User: The target is a bacterial DUF6265 domain-containing protein: MKNLLIPFLFVLCLQANAQENKPTIDDLNFLRGYWVGDGFGGVSEEVWMPASLGRMNGIYKHMKDDQTTFMEFMDIFTVNDTIRLRLKHFNPDMTGWEEKDKYVTFTLQSVEPNKAIFKGLIYELVDPNYLKVSLKLKQKDGSVNTEVFNFRRKTL

The starting nanobody, numbered sequentially like the target, is: QVQLQESGGGLVQAGGSLRLSCAASGRGFLIPVMGWYRQAPGKERELVATILRSGYPDYADSVRGRFTIARDNAKNTVYLQMNSLNPEDTAVYYCNADAHDLRDGILYNYWGQGTQVTVSS

Here is the predicted structure of the unmutated complex.
């Protein structure tokens, strides 16, 4: 005769309290390497150098119909204890899109092992060779669309 | 905020041409993508054409070869040259833009109010 009911285990709440880590640039080293994937209906390449001296730099290239359509130079850095990713866009001839002192800038909200959540931009290393990048597009009515880049690691 | 203002719509006979314009106004944004959508009576809104800030264009199959999209980045203005118009092109045409807010990086989508294009047979 069984005197114990399964409700005991069901009552055990598995709510782990989220721990706030103070992120460092080194927590983003999972980005390092050479990545080839999709995005914006074309082919994307992204390269990240390893974190060095509290900074991490990368390059993005978009291609469609056998043409480079634009490129980015990316810079992850810390200011006032806040990690930011900033970038400038360029035409294939290296003519910039942003004015001299302007950047598109994303602020880091949180980091987990293999996942960085910037405001509007998420990097997630799903497995050692699969990097998923999500870029949010907000509509005026508050709805959100997402552009997803599915990157595979490649050897340089 | 970015505001989009269309102009250039109207009535035209089949085989004719129209040129639409859309000026974007606002500060503190970078606009990577501008484009045109259209909505005919009783139909869903559909993509017509887009153009990257680099000048790279993309077209719906139904307009390829007849329509040309261009942009002037100094004026934040996109143009749609519509040639060889037919009655199936009758619709309200909407300007659309994707814009990064330079302070928070968020990409926002904006719509114009629309401009009517009517192609009579």
């Amino acid at each position: 005769m069984k005197n114990l009911l399964i409700p005991f285990l069901f009552v055990l709440c598995l709510q782990a309290n989220a721990q706030e880590n103070k992120p460092t640039i080194d927590d983003l080293n999972f980005l390092r390497g050479y990545w080839v994937g999709d995005g914006f209906g074309g082919v994307s390449e992204e390269v990240w150098m390893p974190a060095s001296l509290g900074r991490m730099n990368g390059i993005y290239k978009h291609m469609k119909d056998d043409q480079t359509t634009f490129m980015e130079f990316m810079d992850i850095f810390t200011v006032n204890d806040t990690i930011r990713l900033r970038l400038k866009h360029f035409n294939p001839d290296m003519t910039g899109w942003e004015e001299k002192d302007k950047y598109v800038t994303f602020t880091l909200q949180s980091v987990e092992p293999n996942k960085a959540i910037f405001k509007g931009l998420i990097y997630e290393l799903v497995d050692p060779n699969y990097l998923k990048v999500s870029l949010k597009l907000k509509q005026k009515d508050g709805s959100v669309n997402t552009e997803v880049f599915n990157f595979r690691r490649k050897t340089l | 905020q970015v505001q989009l203002q269309e102009s250039g719509g109207g009535l035209v006979q089949a085989g004719g041409s129209l040129r639409l314009s859309c000026a974007a106004s606002g500060r503190g944004f970078l606009i990577p993508v501008m484009g045109w959508y259209r909505q005919a009576p009783g139909k869903e809104r559909e993509l017509v054409a887009t153009i990257l800030r680099s000048g790279y264009p993309d077209y719906a199959d139904s307009v390829r070869g007849r329509f040309t999209i261009a942009r002037d980045n100094a004026k934040n203005t996109v143009y749609l040259q519509m040639n060889s118009l037919n009655p199936e092109d009758t619709a309200v045409y909407y300007c659309n833009a994707d814009a990064h807010d330079l302070r928070d990086g968020i990409l926002y989508n904006y719509w114009g109010q629309g401009t009517q294009v009517t192609v009579s047979s």

Expert: All structures and binding outcomes here are computed by a structure prediction model rather than measured experimentally.

User: What happens on mutating the nanobody's tyrosine 56 to phenylalanine, histidine 100 to lysine and glycine 105 to phenylalanine?

Expert: Predicted affinity is much lower. In the starting nanobody, Tyr56 hydrogen-bonds to target Asp65, His100 rests on target Val104, and Gly105 pairs backbones with target Thr105. The variant cannot be placed reliably, so the responsible mutation is unclear.

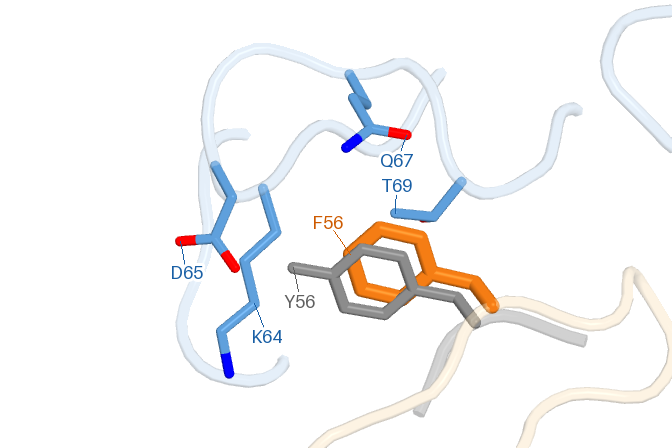
Tyrosine 56 (gray) to phenylalanine (orange), with target Lys64, Asp65, Gln67 and Thr69 in blue. Each close-up shows one of several predicted models, with close polar atoms joined by dashes; the discussion ignores those that don't recur across predictions.

User: What about leucine 30 to isoleucine with leucine 107 to threonine?

Expert: This pair is predicted to be severely damaging. Leu30 originally meets target His89, Trp97 and Glu98, while Leu107 meets target Leu135 and Leu137. Smaller, polar threonine may suit those leucines poorly, but no dependable complex emerges to show it.

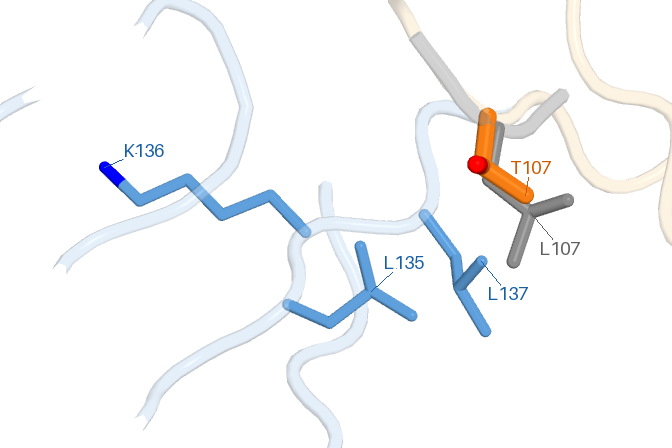
Leucine 107 to threonine, beside target Leu135, Lys136 and Leu137.

User: And arginine 53 to tyrosine with tyrosine 56 to phenylalanine?

Expert: Predicted affinity is higher, and this design becomes the parent sequence. In CDR2, Tyr53 keeps arginine's packing against target Trp97 and adds a hydrogen bond to its backbone. Phe56 gives up the hydrogen bond to target Asp65 but lies across Lys64, Asp65, Gln67 and Thr69. Either mutation could supply the gain.

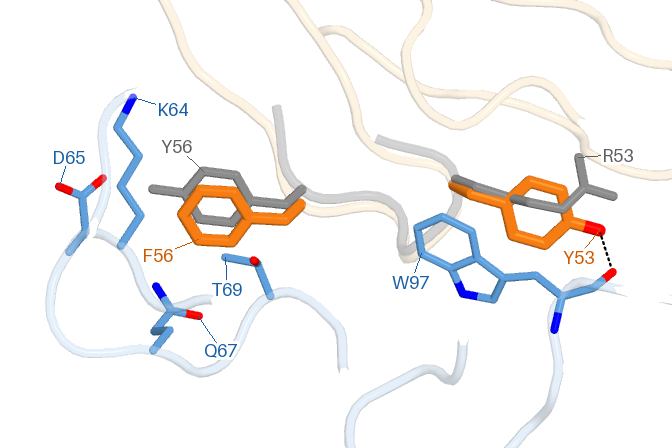
Arginine 53 to tyrosine and tyrosine 56 to phenylalanine, with target Lys64, Asp65, Gln67, Thr69 and Trp97.

User: What about returning tyrosine 53 to arginine, plus aspartate 58 to glutamate?

Expert: This is expected to be a weaker binder than the parent sequence. Glu58 preserves the salt bridge to target Lys64, whereas Arg53 lacks the hydrogen bond to target Trp97. That suggests the bond matters, although the longer glutamate may also contribute.

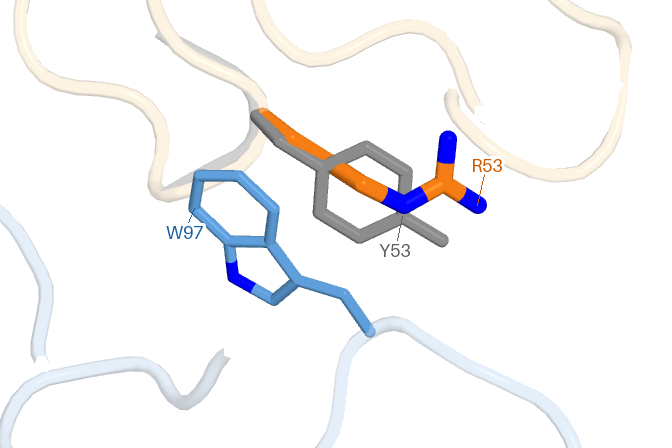
Tyrosine 53 to arginine, next to target Trp97.

User: How does phenylalanine 56 to glutamate fare with asparagine 109 to threonine?

Expert: Predicted affinity is far lower, and the binding arrangement is uncertain. Glutamate would replace a ring with negative charge near target Asp65. Threonine might disturb the place where Asn109 meets target Leu137 and Gln139 and pairs backbones with Lys138.

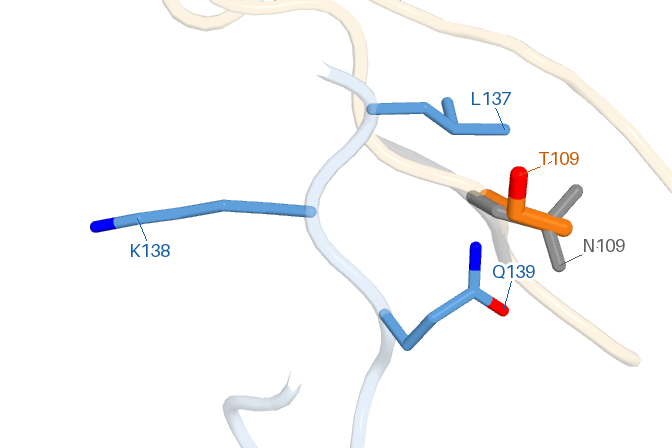
Asparagine 109 to threonine, overlaid on the parent's pose, with target Leu137, Lys138 and Gln139.

User: And phenylalanine 56 to valine with aspartate 58 to tyrosine?

Expert: Together they are predicted to be highly damaging. There is no trustworthy placement to inspect, but valine offers less packing surface than phenylalanine, and neutral tyrosine cannot reproduce the salt bridge to target Lys64.

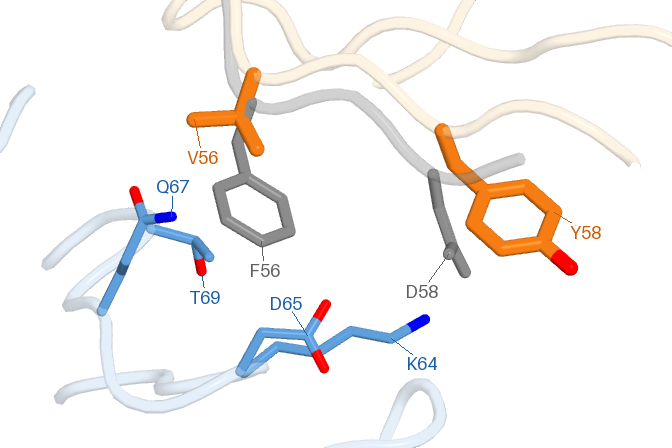
Phenylalanine 56 to valine and aspartate 58 to tyrosine, near target Lys64, Asp65, Gln67 and Thr69.

User: What about phenylalanine 56 to leucine with tyrosine 108 to phenylalanine?

Expert: A much weaker binder is expected. Of the ring's partners, Leu56 reaches only target Thr69, and the binder's Ser54 loses its hydrogen bond to that residue's backbone. Phe108 still lies against target Lys138, so position 56 seems the likelier cause.

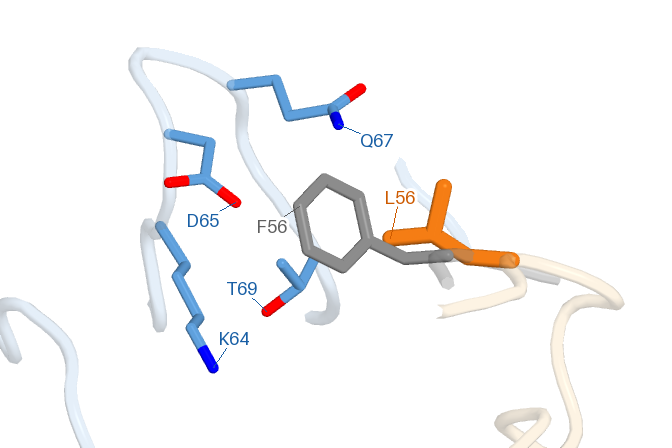
Phenylalanine 56 to leucine, facing target Lys64, Asp65, Gln67 and Thr69.

User: What comes of leucine 107 to proline and tyrosine 108 to valine?

Expert: Predicted affinity is much lower. These CDR3 positions keep their contacts with target Leu137 and Lys138, but the binder's Gly105 loses its backbone bond to target Thr105. Proline restricts backbone geometry and may pull the loop out of alignment.

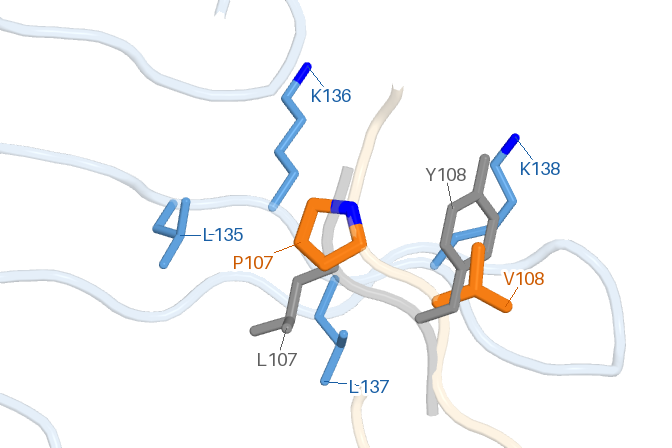
Leucine 107 to proline and tyrosine 108 to valine, along target Leu135 through Lys138.

User: And aspartate 98 to glutamate with glycine 105 to arginine?

Expert: The combination is predicted to be very damaging. In the parent sequence, Asp98 only grazes target Leu137, while Gly105 bonds to the target backbone. Arginine may not fit that close approach, though the variant's position is too uncertain to tell.

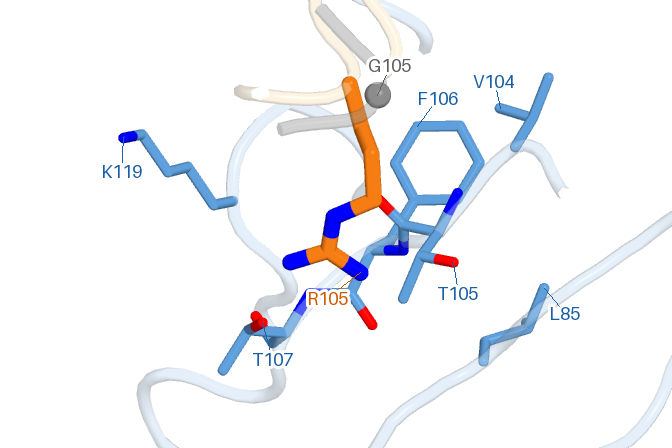
Glycine 105 to arginine, overlaid on the parent's pose, near target Val104, Thr105 and Phe106.

User: How about aspartate 98 to isoleucine, leucine 102 to tyrosine and arginine 103 to glutamate?

Expert: This is expected to be a stronger binder, and all three mutations enter the parent sequence. Where Leu102 meets only target Val104, Tyr102 also reaches target Glu98, Lys102 and Tyr103. Ile98 just brushes target Leu137, and Glu103 gains a marginal contact with target Thr105. The binder's Asn109 also gains a hydrogen bond to target Gln139. The broader aromatic surface plausibly helps, but its contribution is not isolated.

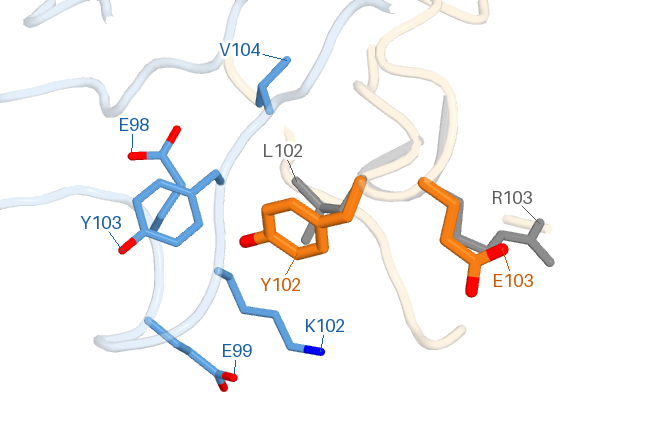
Leucine 102 to tyrosine and arginine 103 to glutamate, with target Glu98, Lys102, Tyr103 and Val104.

User: What about tyrosine 53 to isoleucine, aspartate 104 to glutamine and isoleucine 106 to proline?

Expert: Predicted affinity is far lower. Ile53 has no hydroxyl to bond with target Trp97, and Gln104 makes no lasting contact. Pro106 still meets target Lys119, but neighbouring Gly105 loses its bond to target Thr105. Both missing hydrogen bonds may matter.

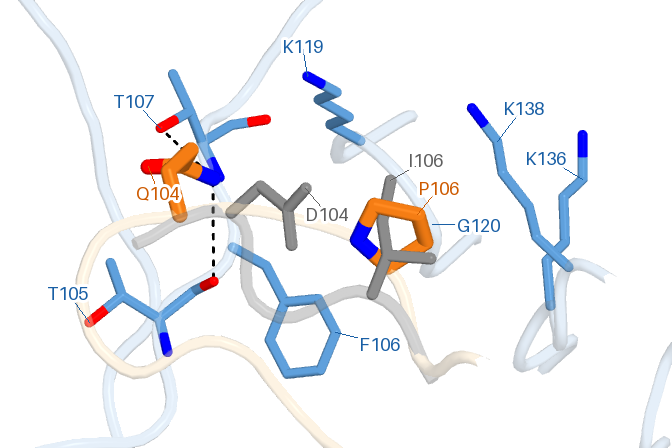
Isoleucine 106 to proline and aspartate 104 to glutamine, near target Thr105, Lys119 and Lys138.

User: And aspartate 58 to proline with tyrosine 102 to glutamate?

Expert: These are predicted to be strongly damaging. Both positions disengage, giving up the salt bridge to target Lys64 and the ring's packing around target Lys102 and Val104. Either loss could explain the drop.

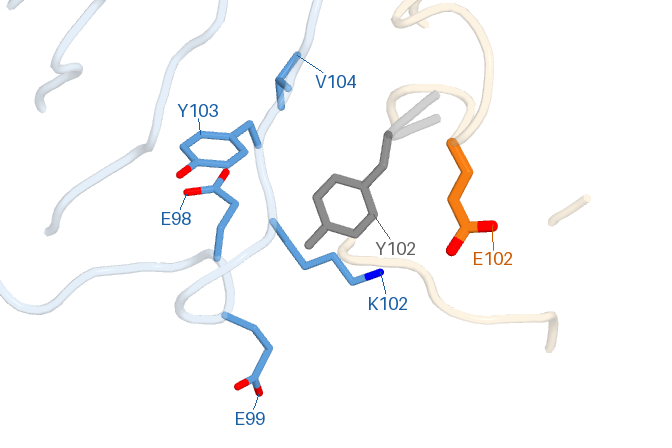
Tyrosine 102 to glutamate, with target Glu98, Lys102, Tyr103 and Val104.

User: What follows from leucine 30 to tyrosine and aspartate 104 to asparagine?

Expert: The design is expected to be a much weaker binder. In CDR1, Tyr30 stays against target Trp97 and hydrogen-bonds to Glu98, but leaves His89. Asn104 remains peripheral, like the aspartate, so a poor fit of the larger ring seems more likely.

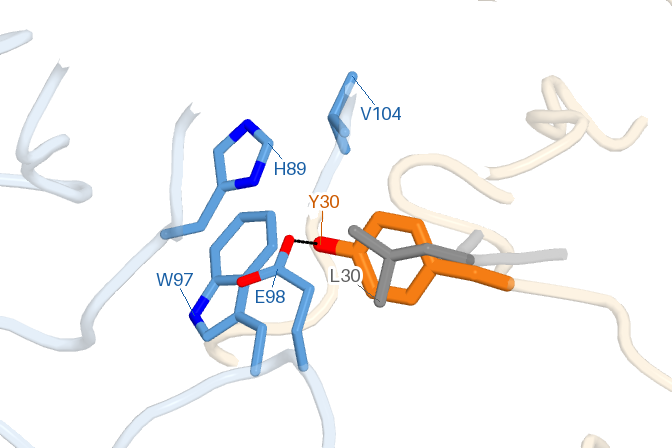
Leucine 30 to tyrosine, among target His89, Trp97, Glu98 and Val104.

User: And leucine 30 to phenylalanine with phenylalanine 56 to tryptophan?

Expert: Predicted affinity is lower. Phe30 also misses target His89, while Trp56 keeps target Gln67 and Thr69 but loses Lys64 and Asp65. The binder's Ser54 loses its hydrogen bond too. The extra bulk appears to disturb the fit.

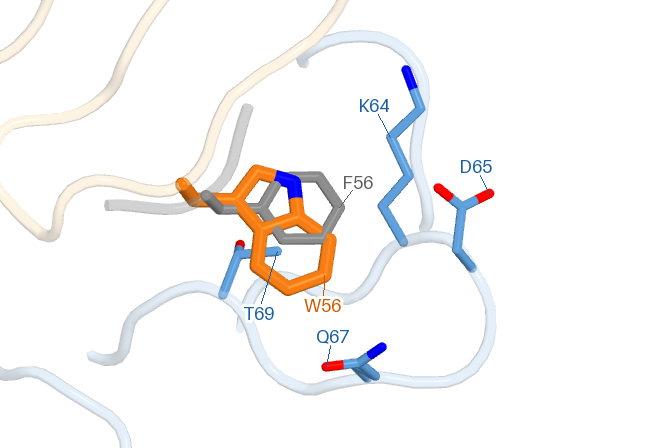
Phenylalanine 56 to tryptophan, beside target Lys64, Asp65, Gln67 and Thr69.

User: How does phenylalanine 56 to leucine do alongside leucine 107 to glutamine?

Expert: A far weaker binder is expected. Gln107 retains leucine's contacts and adds a backbone bond to target Lys136. However, Leu56 again touches only target Thr69, and Ser54 again loses its bond there. The repetition suggests that leucine cannot replace the ring.

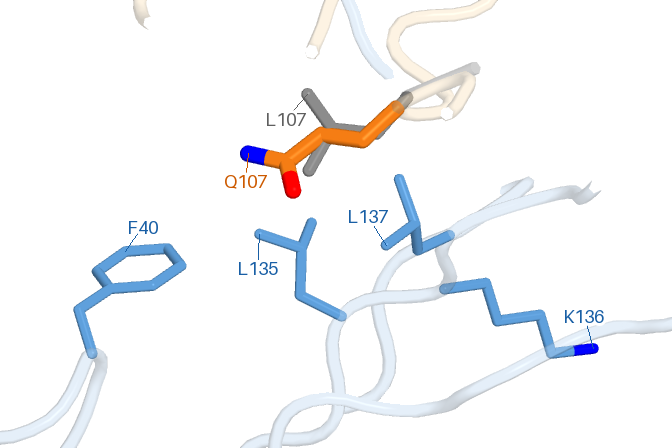
Leucine 107 to glutamine, with target Phe40, Leu135, Lys136 and Leu137.

User: What about serine 54 to leucine and tyrosine 108 to threonine?

Expert: This pair is predicted to be severely damaging. Leu54 trades serine's hydrogen bond to target Thr69 for packing against target Asn91 and Pro92. Thr108 still meets target Lys138 with a smaller side chain. The new packing may not compensate for the lost bond and ring.

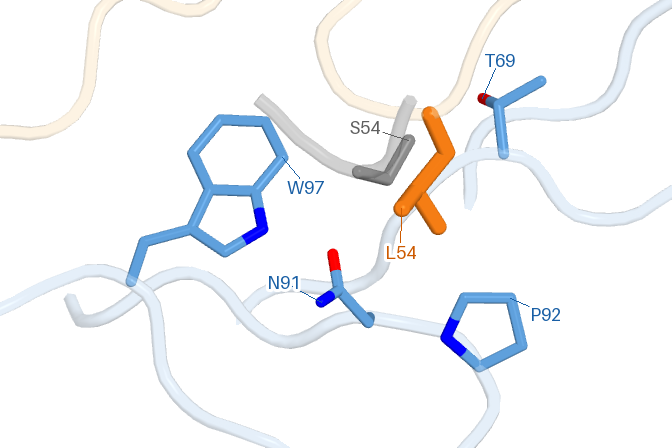
Serine 54 to leucine, near target Thr69, Asn91, Pro92 and Trp97.

User: And histidine 100 to glutamine with aspartate 104 to threonine?

Expert: These are predicted to be advantageous, and both join the parent sequence. Gln100 keeps histidine's contact with target Val104, and Thr104 remains peripheral. Elsewhere, the binder's Ile98 settles against target Leu137, and its Tyr102 gains a backbone bond to target Thr105 while releasing target Glu98 and Tyr103. The benefit may come from how CDR3 sits as a whole.

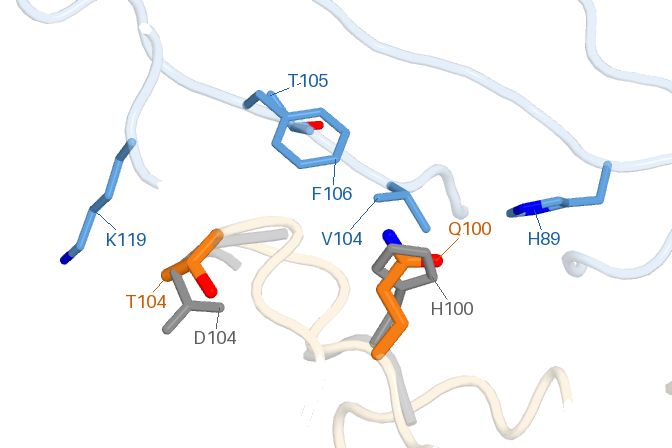
Histidine 100 to glutamine and aspartate 104 to threonine, with target Val104, Thr105, Phe106 and Lys119.

User: What happens with tyrosine 53 to methionine and glycine 105 to threonine?

Expert: Predicted affinity is much lower. Met53 touches target Trp97 without tyrosine's hydrogen bond, and the new threonine loses glycine's backbone bond to target Thr105. This fits a preference for tyrosine and glycine here, without separating their effects.

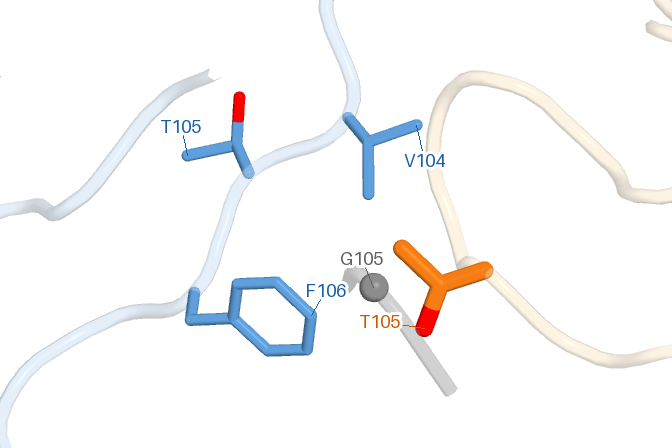
Glycine 105 to threonine, opposite target Val104, Thr105 and Phe106.

User: Which design is best overall?

Expert: It is the one carrying Tyr53, Phe56, Ile98, Gln100, Tyr102, Glu103 and Thr104, with far higher predicted affinity than the starting nanobody: QVQLQESGGGLVQAGGSLRLSCAASGRGFLIPVMGWYRQAPGKERELVATILYSGFPDYADSVRGRFTIARDNAKNTVYLQMNSLNPEDTAVYYCNAIAQDYETGILYNYWGQGTQVTVSS

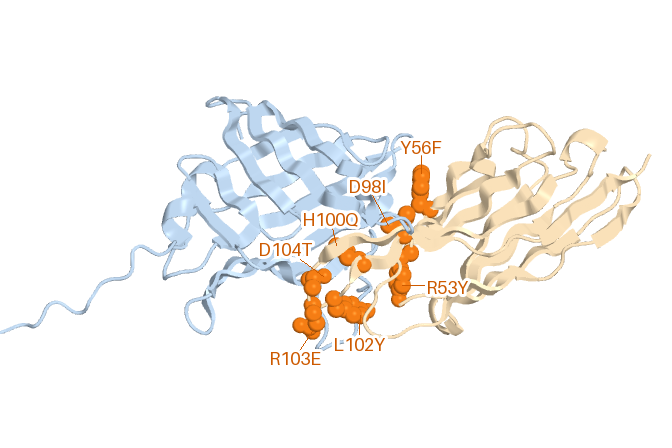
The whole complex, with the target pale blue, the nanobody pale orange and side chains that differ from the start as orange spheres.

User: What does this target want from a binder?

Expert: The predictions favor a CDR3 that pairs backbones with the target's strands: binder Tyr102 and Gly105 with target Thr105, and binder Leu107 and Asn109 with target Lys138. Around those bonds, hydrophobic Ile98 and Leu107 cover target Leu137, while Ile106 and Tyr108 lie against target Lys138.

In CDR2, they favor tyrosine at 53 to pack and bond with target Trp97, a small hydroxyl side chain at 54 for target Thr69, phenylalanine at 56 to span the patch around target Asp65 and Gln67, and aspartate at 58 facing target Lys64. In CDR1, leucine at 30 suits target His89 and Trp97.

Because the mutations come in groups, individual preferences remain inferences. The predictions argue against rings at 30, smaller or larger replacements for Phe56, side chains at 105, prolines at 106 or 107, and mutations that remove the polar contacts at 53, 54 and 58.